# Mutating a nanobody against a mycobacterial AB hydrolase-1 protein

The target is an AB hydrolase-1 domain-containing protein from Mycobacterium.

Target sequence: MISNLVLVHGGGMGAWVWDQTVAALATRTDRVRCLAVDVPGCGTKRGRDTSSLDVDDIADELVREIVAVGMEHVVVVGRS

Starting nanobody, numbered sequentially along the chain: EVQLQASGGGFVQPGGSLRLSCAASGATVSTILIGWFRQAPGKEREFVSAIDSGSRSTHYYADSVKGRFTISRDNSKNTVYLQMNSLRAEDTATYYCAWLRKDGYYYSWSYWGQGTQVTVSS

Computed backbone of the complex, before any changes:
């Protein structure tokens, strides 16, 4: 059984903050896959105009990313 | 595509030593860790050791093998080694190597090859 984790960074950060956390998880089990995402305007999504985005727009983008990598039954993990 | 070949297993008495090799061939891909897992009959596969693929070469060990096993890397041969000393009966298992692949920010243990059998018995 594989656990699918979606990792969401805190304010002012990007998906890059998760590299060490994922390495720590990976040395405890081979039964996880992780997708670290950038919130619009952060990380690899820098330079976007986000002034018109609402919560639904952000959620829709996250869902598209999750679907694009073929994950189902995900656990979303946040960081402050 | 990347292929990993694990080798170096065998029969050894308790207290003995073996060195396992994980040789990679095929196209290179972005990786975070190169690691070893093991599986005994009727048990789940468990982490043994890993080495960071970056310049700092951080080493990771399961508690059960710390002080007895040493992981190392020879980049000229594209090979990772696991030196297993002070072997015990509970180390008996099939040993597998794999890469923790990072594709963008998607992370998974990948490229599981054929295992190599280690049997520790008197």
């Amino acid at each position: 059984m594989i656990s699918n984790l979606v990792l969401v960074h805190g304010g002012g950060m990007g998906a890059w903050v998760w590299d060490q956390t994922v390495a720590a998880l990976a040395t405890r089990t081979d039964r996880v896959r992780c997708l670290a995402v950038d919130v619009p305007g952060c990380g690899t999504k820098r330079g976007r105009d986000t002034s018109s985005l609402d919560v639904d727009d952000i959620a829709d983008e996250l869902v598209r990313e999750i679907v694009a990598v073929g994950m189902e039954h995900v656990v979303v993990v946040g960081r402050s | 595509e990347v292929q990993l070949q694990a080798s170096g297993g065998g029969f050894v008495q308790p207290g003995g030593s073996l060195r396992l090799s994980c040789a990679a061939s095929g196209a290179t891909v972005s990786t975070i860790l190169i690691g070893w897992f093991r599986q005994a009959p009727g048990k789940e596969r468990e982490f043994v050791s890993a080495i960071d693929s970056g310049s700092r070469s951080t080493h990771y060990y399961a508690d059960s093998v710390k002080g007895r096993f040493t992981i190392s890397r020879d980049n000229s041969k594209n090979t990772v080694y696991l030196q297993m000393n002070s072997l015990r009966a509970e180390d008996t298992a099939t040993y597998y190597c794999a890469w923790l692949r990072k594709d963008g920010y998607y992370y998974s243990w990948s490229y599981w090859g054929q295992g190599t059998q280690v049997t520790v018995s008197s």

All structures and outcomes here are computed rather than measured, so real binding may differ.

## 1. S108D

Q: What does S108D do in the nanobody's CDR3?

A: Predicted affinity is higher than for the starting design. Serine only grazes target R33, whereas aspartate packs against it. A negative charge probably suits the neighboring arginine, although no salt bridge appears. This mutant becomes the current lead.

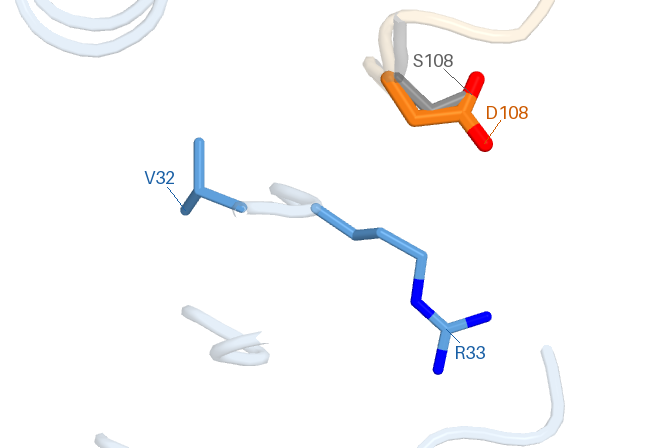
S108D beside target V32 and R33, with the old side chain in gray, the new one in orange and target residues in blue. Only one of the repeated predictions is pictured each time, with dashes for its possible hydrogen bonds; the text counts only contacts that most of the models share.

## 2. Y105K

Q: Can lysine stand in for the CDR3 tyrosine with Y105K?

A: Predicted affinity is far lower than the current lead's. Y105 rests against target A15, W16 and A36, and its backbone hydrogen-bonds to that of A36. With lysine, the nanobody can no longer be placed reliably on the target. A flexible, charged chain may be a poor substitute for a ring on this nonpolar patch.

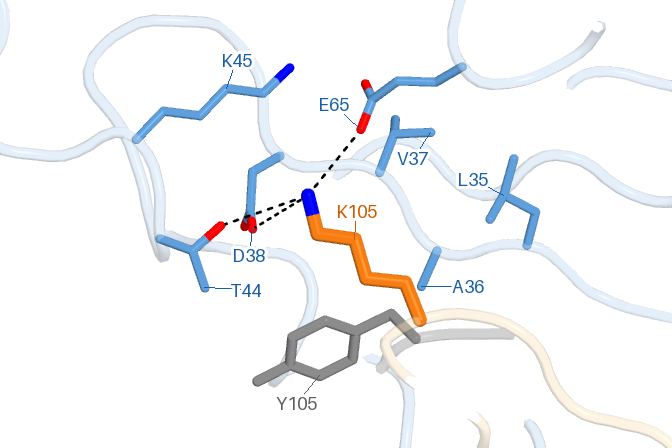
Y105K with target L35 through D38, T44, K45 and E65.

## 3. D108E

Q: Does lengthening the acidic side chain with D108E matter?

A: Predicted affinity is about the same. Glutamate lies against target R33 as aspartate does, though binder Y106 loses contact with target L35. Either acid seems acceptable here, and the current lead keeps D108.

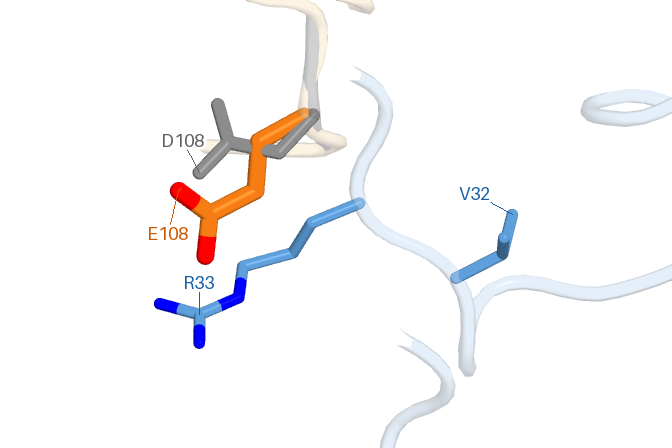
D108E next to target V32 and R33.

## 4. Y105D

Q: How does an acid fare in CDR3 with Y105D?

A: This mutant has much lower predicted affinity. The tyrosine's fit against target A15, W16 and A36 gives way to an uncertain binding position. Aspartate is short and costly to strip of water, which probably makes it ill suited to covering that surface.

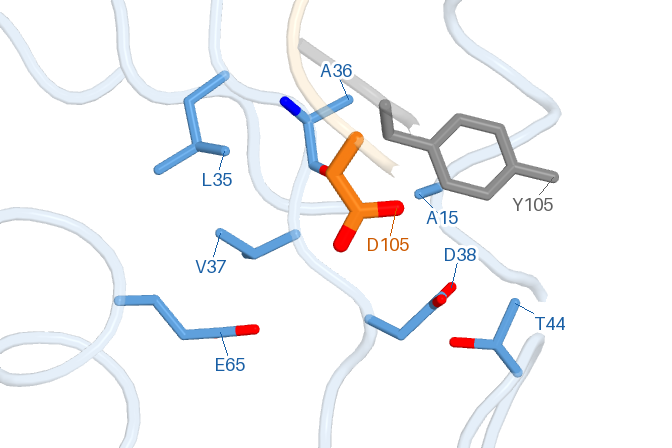
Y105D with target A15, L35 through D38, T44 and E65.

## 5. L33M

Q: What happens when L33M puts methionine in CDR1?

A: Predicted affinity is lower. Leucine touches A23 on the target's helix, but methionine finds no consistent partner. Binder K102 also loses its salt bridge to target D19, and binder Y106 lets go of target R33. The leucine's shape may help seat the neighboring CDR3.

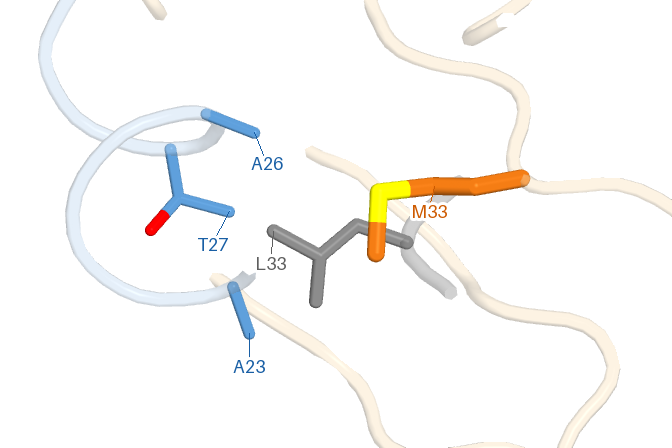
L33M near target A23, A26 and T27.

## 6. I32Y

Q: What comes of placing an aromatic ring in CDR1 with I32Y?

A: The result is higher predicted affinity. Isoleucine hardly reaches target D19 and A23, while tyrosine packs against both and hydrogen-bonds to the D19 backbone. Framework Y60 also gains contact with target A23, though binder Y106 stops packing on target R33. Better coverage of the helix is a plausible explanation. The current lead is now I32Y/S108D.

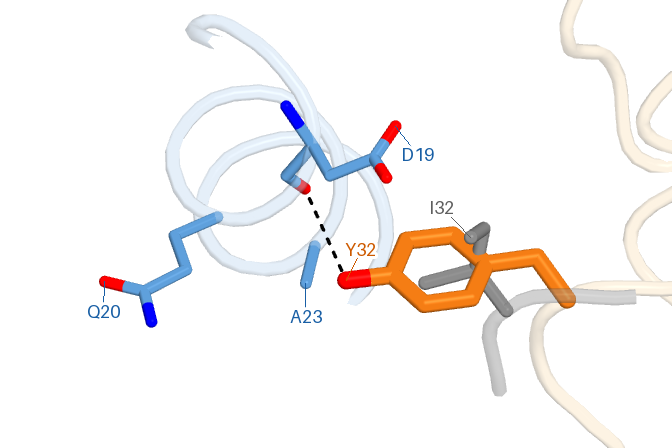
I32Y alongside target D19, Q20 and A23.

## 7. Y32L

Q: What if Y32L exchanges that ring for leucine?

A: There is little change in predicted affinity. Leucine gives up the hydrogen bond but lies against target D19, V22 and A23. This suggests that covering the helix matters more than that particular bond. Y32 stays in the current lead.

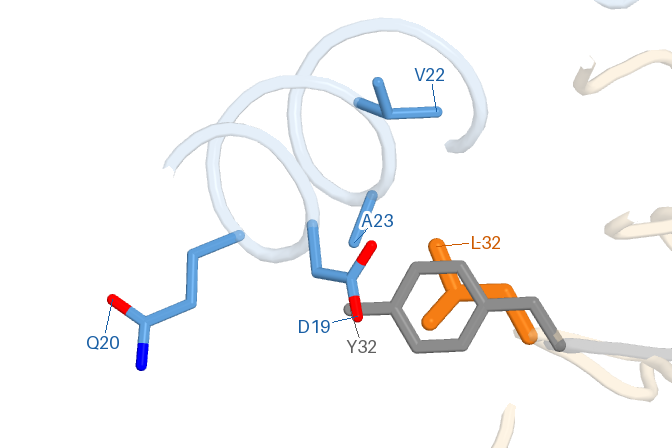
Y32L with target D19, Q20, V22 and A23.

## 8. L100T

Q: How does a smaller, more polar CDR3 residue perform in L100T?

A: Predicted affinity is much lower. Leucine sits against target A26, and threonine makes no lasting contact. The losses spread: binder Y32 no longer packs on target D19, binder L33 leaves target A23, and the salt bridge from binder K102 disappears. L100 seems to support the surrounding interface as well as making its own contact.

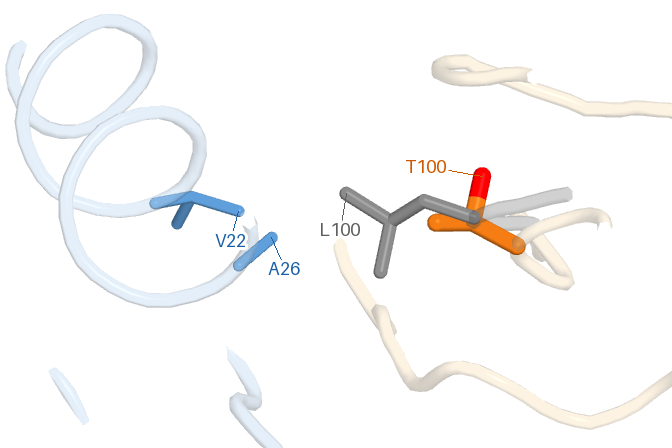
L100T near target V22 and A26.

## 9. Y105R

Q: What is the effect of arginine in CDR3, with Y105R?

A: Predicted affinity comes out lower. Arginine keeps the tyrosine's contacts with target A15, W16 and A36, including the backbone hydrogen bond, and adds a salt bridge to target D19. Binder Y32 also picks up target V22. These contacts do not explain the decline. Arginine's flat end group may imitate a ring better than lysine does, yet still imperfectly.

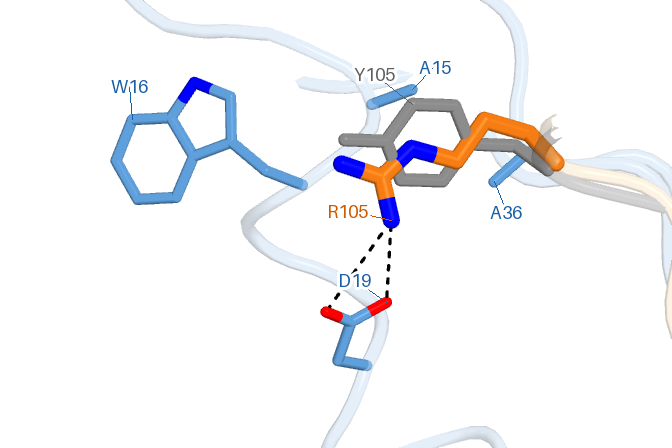
Y105R among target A15, W16, D19 and A36.

## 10. L33I

Q: Does rearranging a CDR1 side chain with L33I make a difference?

A: The mutant is lower in predicted affinity. Both residues touch target A23, so the contacts offer no clear reason. Together with methionine, the result hints that this position needs leucine's shape as well as its hydrophobicity.

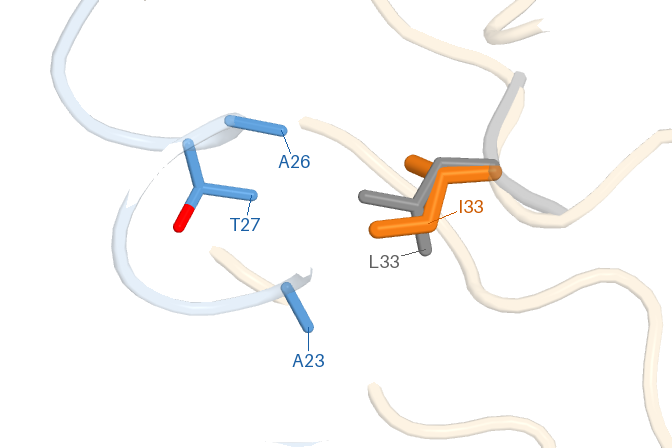
L33I beside target A23, A26 and T27.

## 11. W109K

Q: What follows when W109K replaces the CDR3 tryptophan?

A: Predicted affinity is far lower. W109 packs against target A26 and D30, where the helix runs into a loop, and hydrogen-bonds to the A26 backbone. The lysine mutant has no dependable modelled position on the target. A possible charge pair with D30 apparently cannot replace a broad, rigid ring.

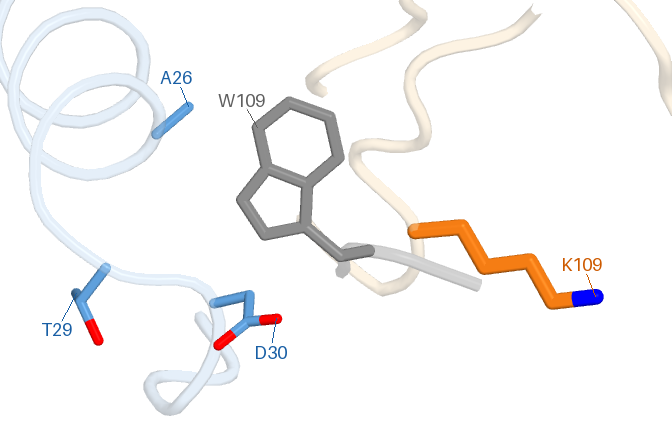
W109K with target A26, T29 and D30.

## 12. Y105L

Q: How does an uncharged, nonaromatic residue do in Y105L?

A: Leucine gives lower predicted affinity. It preserves the backbone hydrogen bond to target A36 and packs on target A36 and V37, but loses the tyrosine's contacts with target A15 and W16. Hydrophobicity alone seems insufficient, and a large ring may be the best way to span the target's helix and strand.

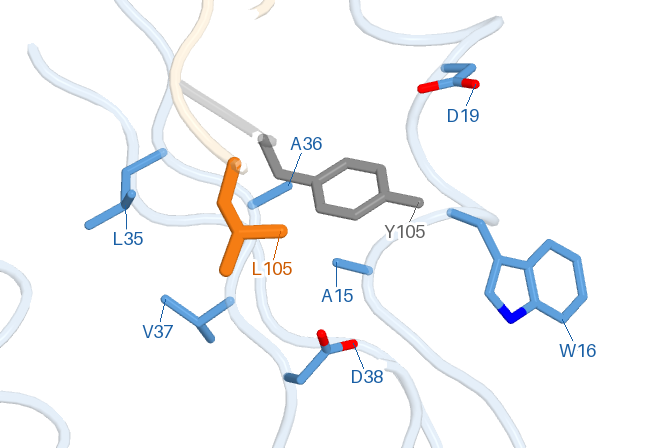
Y105L with target A15, W16, D19 and L35 through D38.

## 13. L100W

Q: What does extra bulk in CDR3 do in L100W?

A: Predicted affinity ends up lower. Tryptophan keeps leucine's contact with target A26 and extends to target V22 and V32. Binder W109 gains a hydrogen bond to the target T29 backbone, and binder Y106 packs on target R33 again. In CDR1, however, Y32 stops packing on target D19 and A23, and L33 also loses A23. The larger ring may win its contacts by displacing that loop.

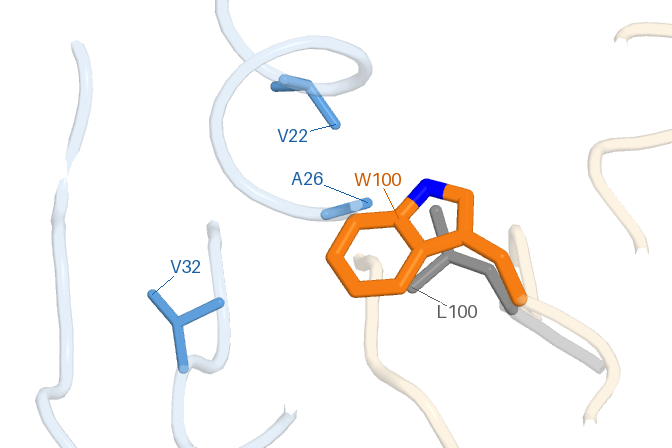
L100W against target V22, A26 and V32.

## 14. A50S

Q: What does adding a hydroxyl in CDR2 with A50S change?

A: Predicted affinity is lower with serine. Alanine just brushes target T27, and serine has no persistent contact. Binder F37 loses target T29, binder L100 loses target A26, and binder W109 no longer hydrogen-bonds to A26. Binder Y106 regains packing on target R33, but framework R45 moves close to the similarly charged target R31. A polar group here may shift how the whole nanobody sits.

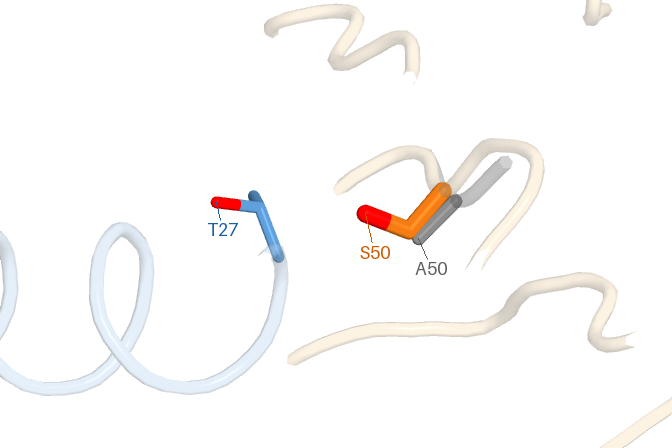
A50S near target T27.

## 15. K102Y

Q: What happens if K102Y trades a CDR3 charge for a ring?

A: Predicted affinity is much lower. Lysine forms a salt bridge with target D19, while tyrosine finds no stable contact. Nearby, binder Y105 loses its packing on target A15, W16 and A36. The ring probably disturbs this part of the loop on top of removing the charge pair.

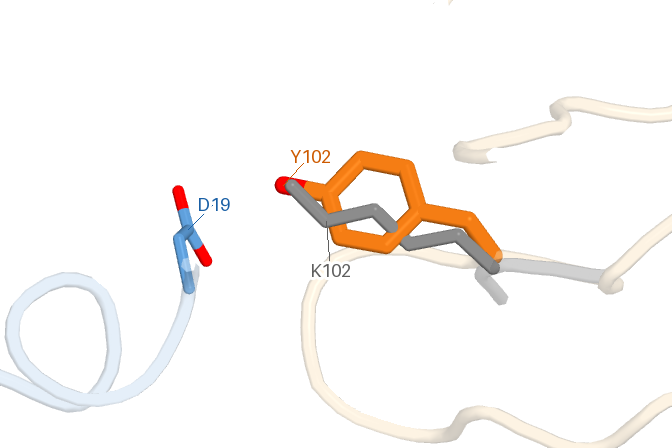
K102Y beside target D19.

## 16. Y32E

Q: How does CDR1 respond to a negative charge with Y32E?

A: This mutant's predicted affinity is lower. Glutamate keeps none of the tyrosine's contacts with target D19 and A23. Binder L33 also loses A23, and binder K102 loses its salt bridge. Repulsion from the acidic D19 is a likely cause, since uncharged tyrosine and leucine both fit here.

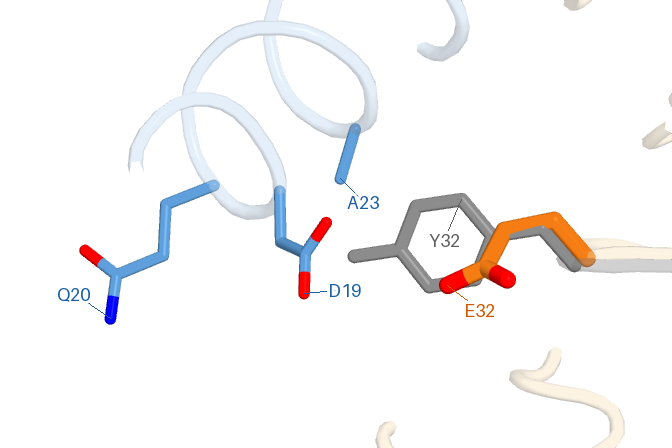
Y32E with target D19, Q20 and A23.

## 17. K102N

Q: Can a small polar residue do the lysine's job in K102N?

A: Predicted affinity is lower here, though by less than with tyrosine. Asparagine drops the salt bridge to target D19 and forms no regular contact, while binder Y32 gains target V22. Binder Y105 keeps its packing this time, which may explain the milder loss. Both replacements point to the value of a positive charge near D19.

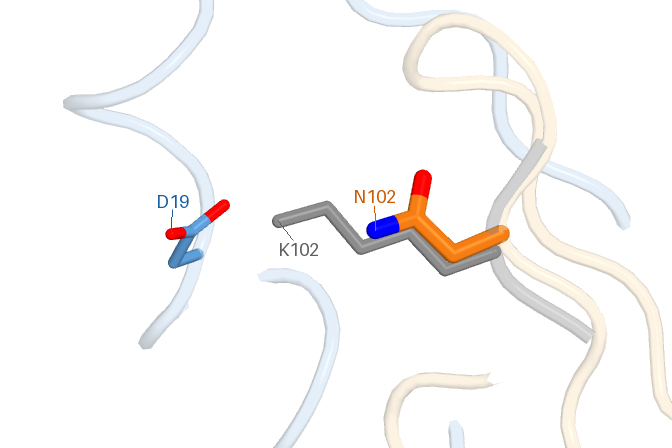
K102N next to target D19.

## 18. Y106D

Q: What does exchanging a CDR3 tyrosine for an acid do in Y106D?

A: Predicted affinity is higher. Tyrosine hydrogen-bonds to target R33 and packs on target L35, V69 and M71. Aspartate keeps L35, gives up V69 and M71, and forms a salt bridge with R33. That pairing seems to outweigh both the lost packing and a new approach of binder R101 to the positively charged R33. The mutation joins the current lead.

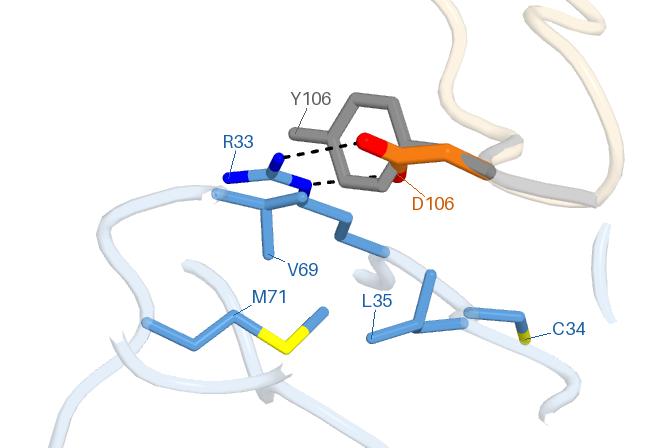
Y106D with target R33, C34, L35, V69 and M71.

## The final design

The best design overall is I32Y/Y106D/S108D. Its predicted affinity is much higher than the starting nanobody's, and its interface is modelled with confidence.

Final sequence: EVQLQASGGGFVQPGGSLRLSCAASGATVSTYLIGWFRQAPGKEREFVSAIDSGSRSTHYYADSVKGRFTISRDNSKNTVYLQMNSLRAEDTATYYCAWLRKDGYDYDWSYWGQGTQVTVSS

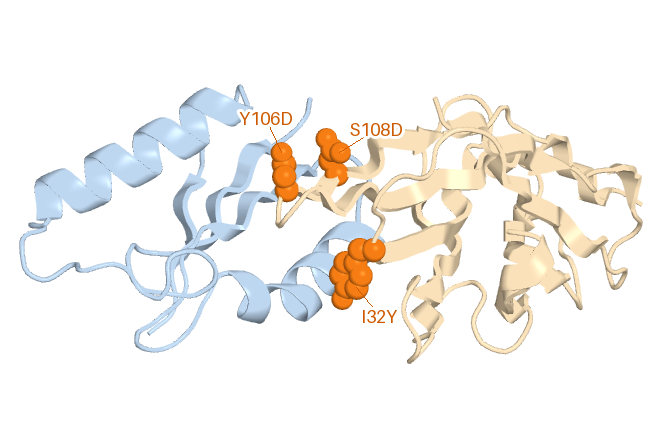
The final complex, with the target in pale blue, the nanobody in pale orange and side chains that differ from the start as orange spheres.

## What this target wants from a binder

The predictions favor a CDR3 that lies along the target's strand, with backbone hydrogen bonds from binder Y105 to target A36 and from binder Y107 to target C34. Large rings do best at the two anchors tested: binder Y105 over target A15 and W16, and binder W109 against target A26 and D30.

Charge is favored where it has a partner. That means lysine at binder 102 for target D19, and acids near target R33: aspartate at binder 106, and aspartate or glutamate at 108.

Along the target's helix, the predictions favor tyrosine or leucine at binder 32, leucine at 33 and 100, and alanine over serine at 50. Framework F37, R45, F47, Y60 and W112 add contacts from target A23 to D30, but these residues, like Y107, are untested by mutation.

The changes to avoid are charged replacements for the anchoring rings, an acid at binder 32, loss of the charge at 102, and shrinking or enlarging L100. Extra contacts alone are a poor guide, since Y105R and L100W both add some and still have lower predicted affinity.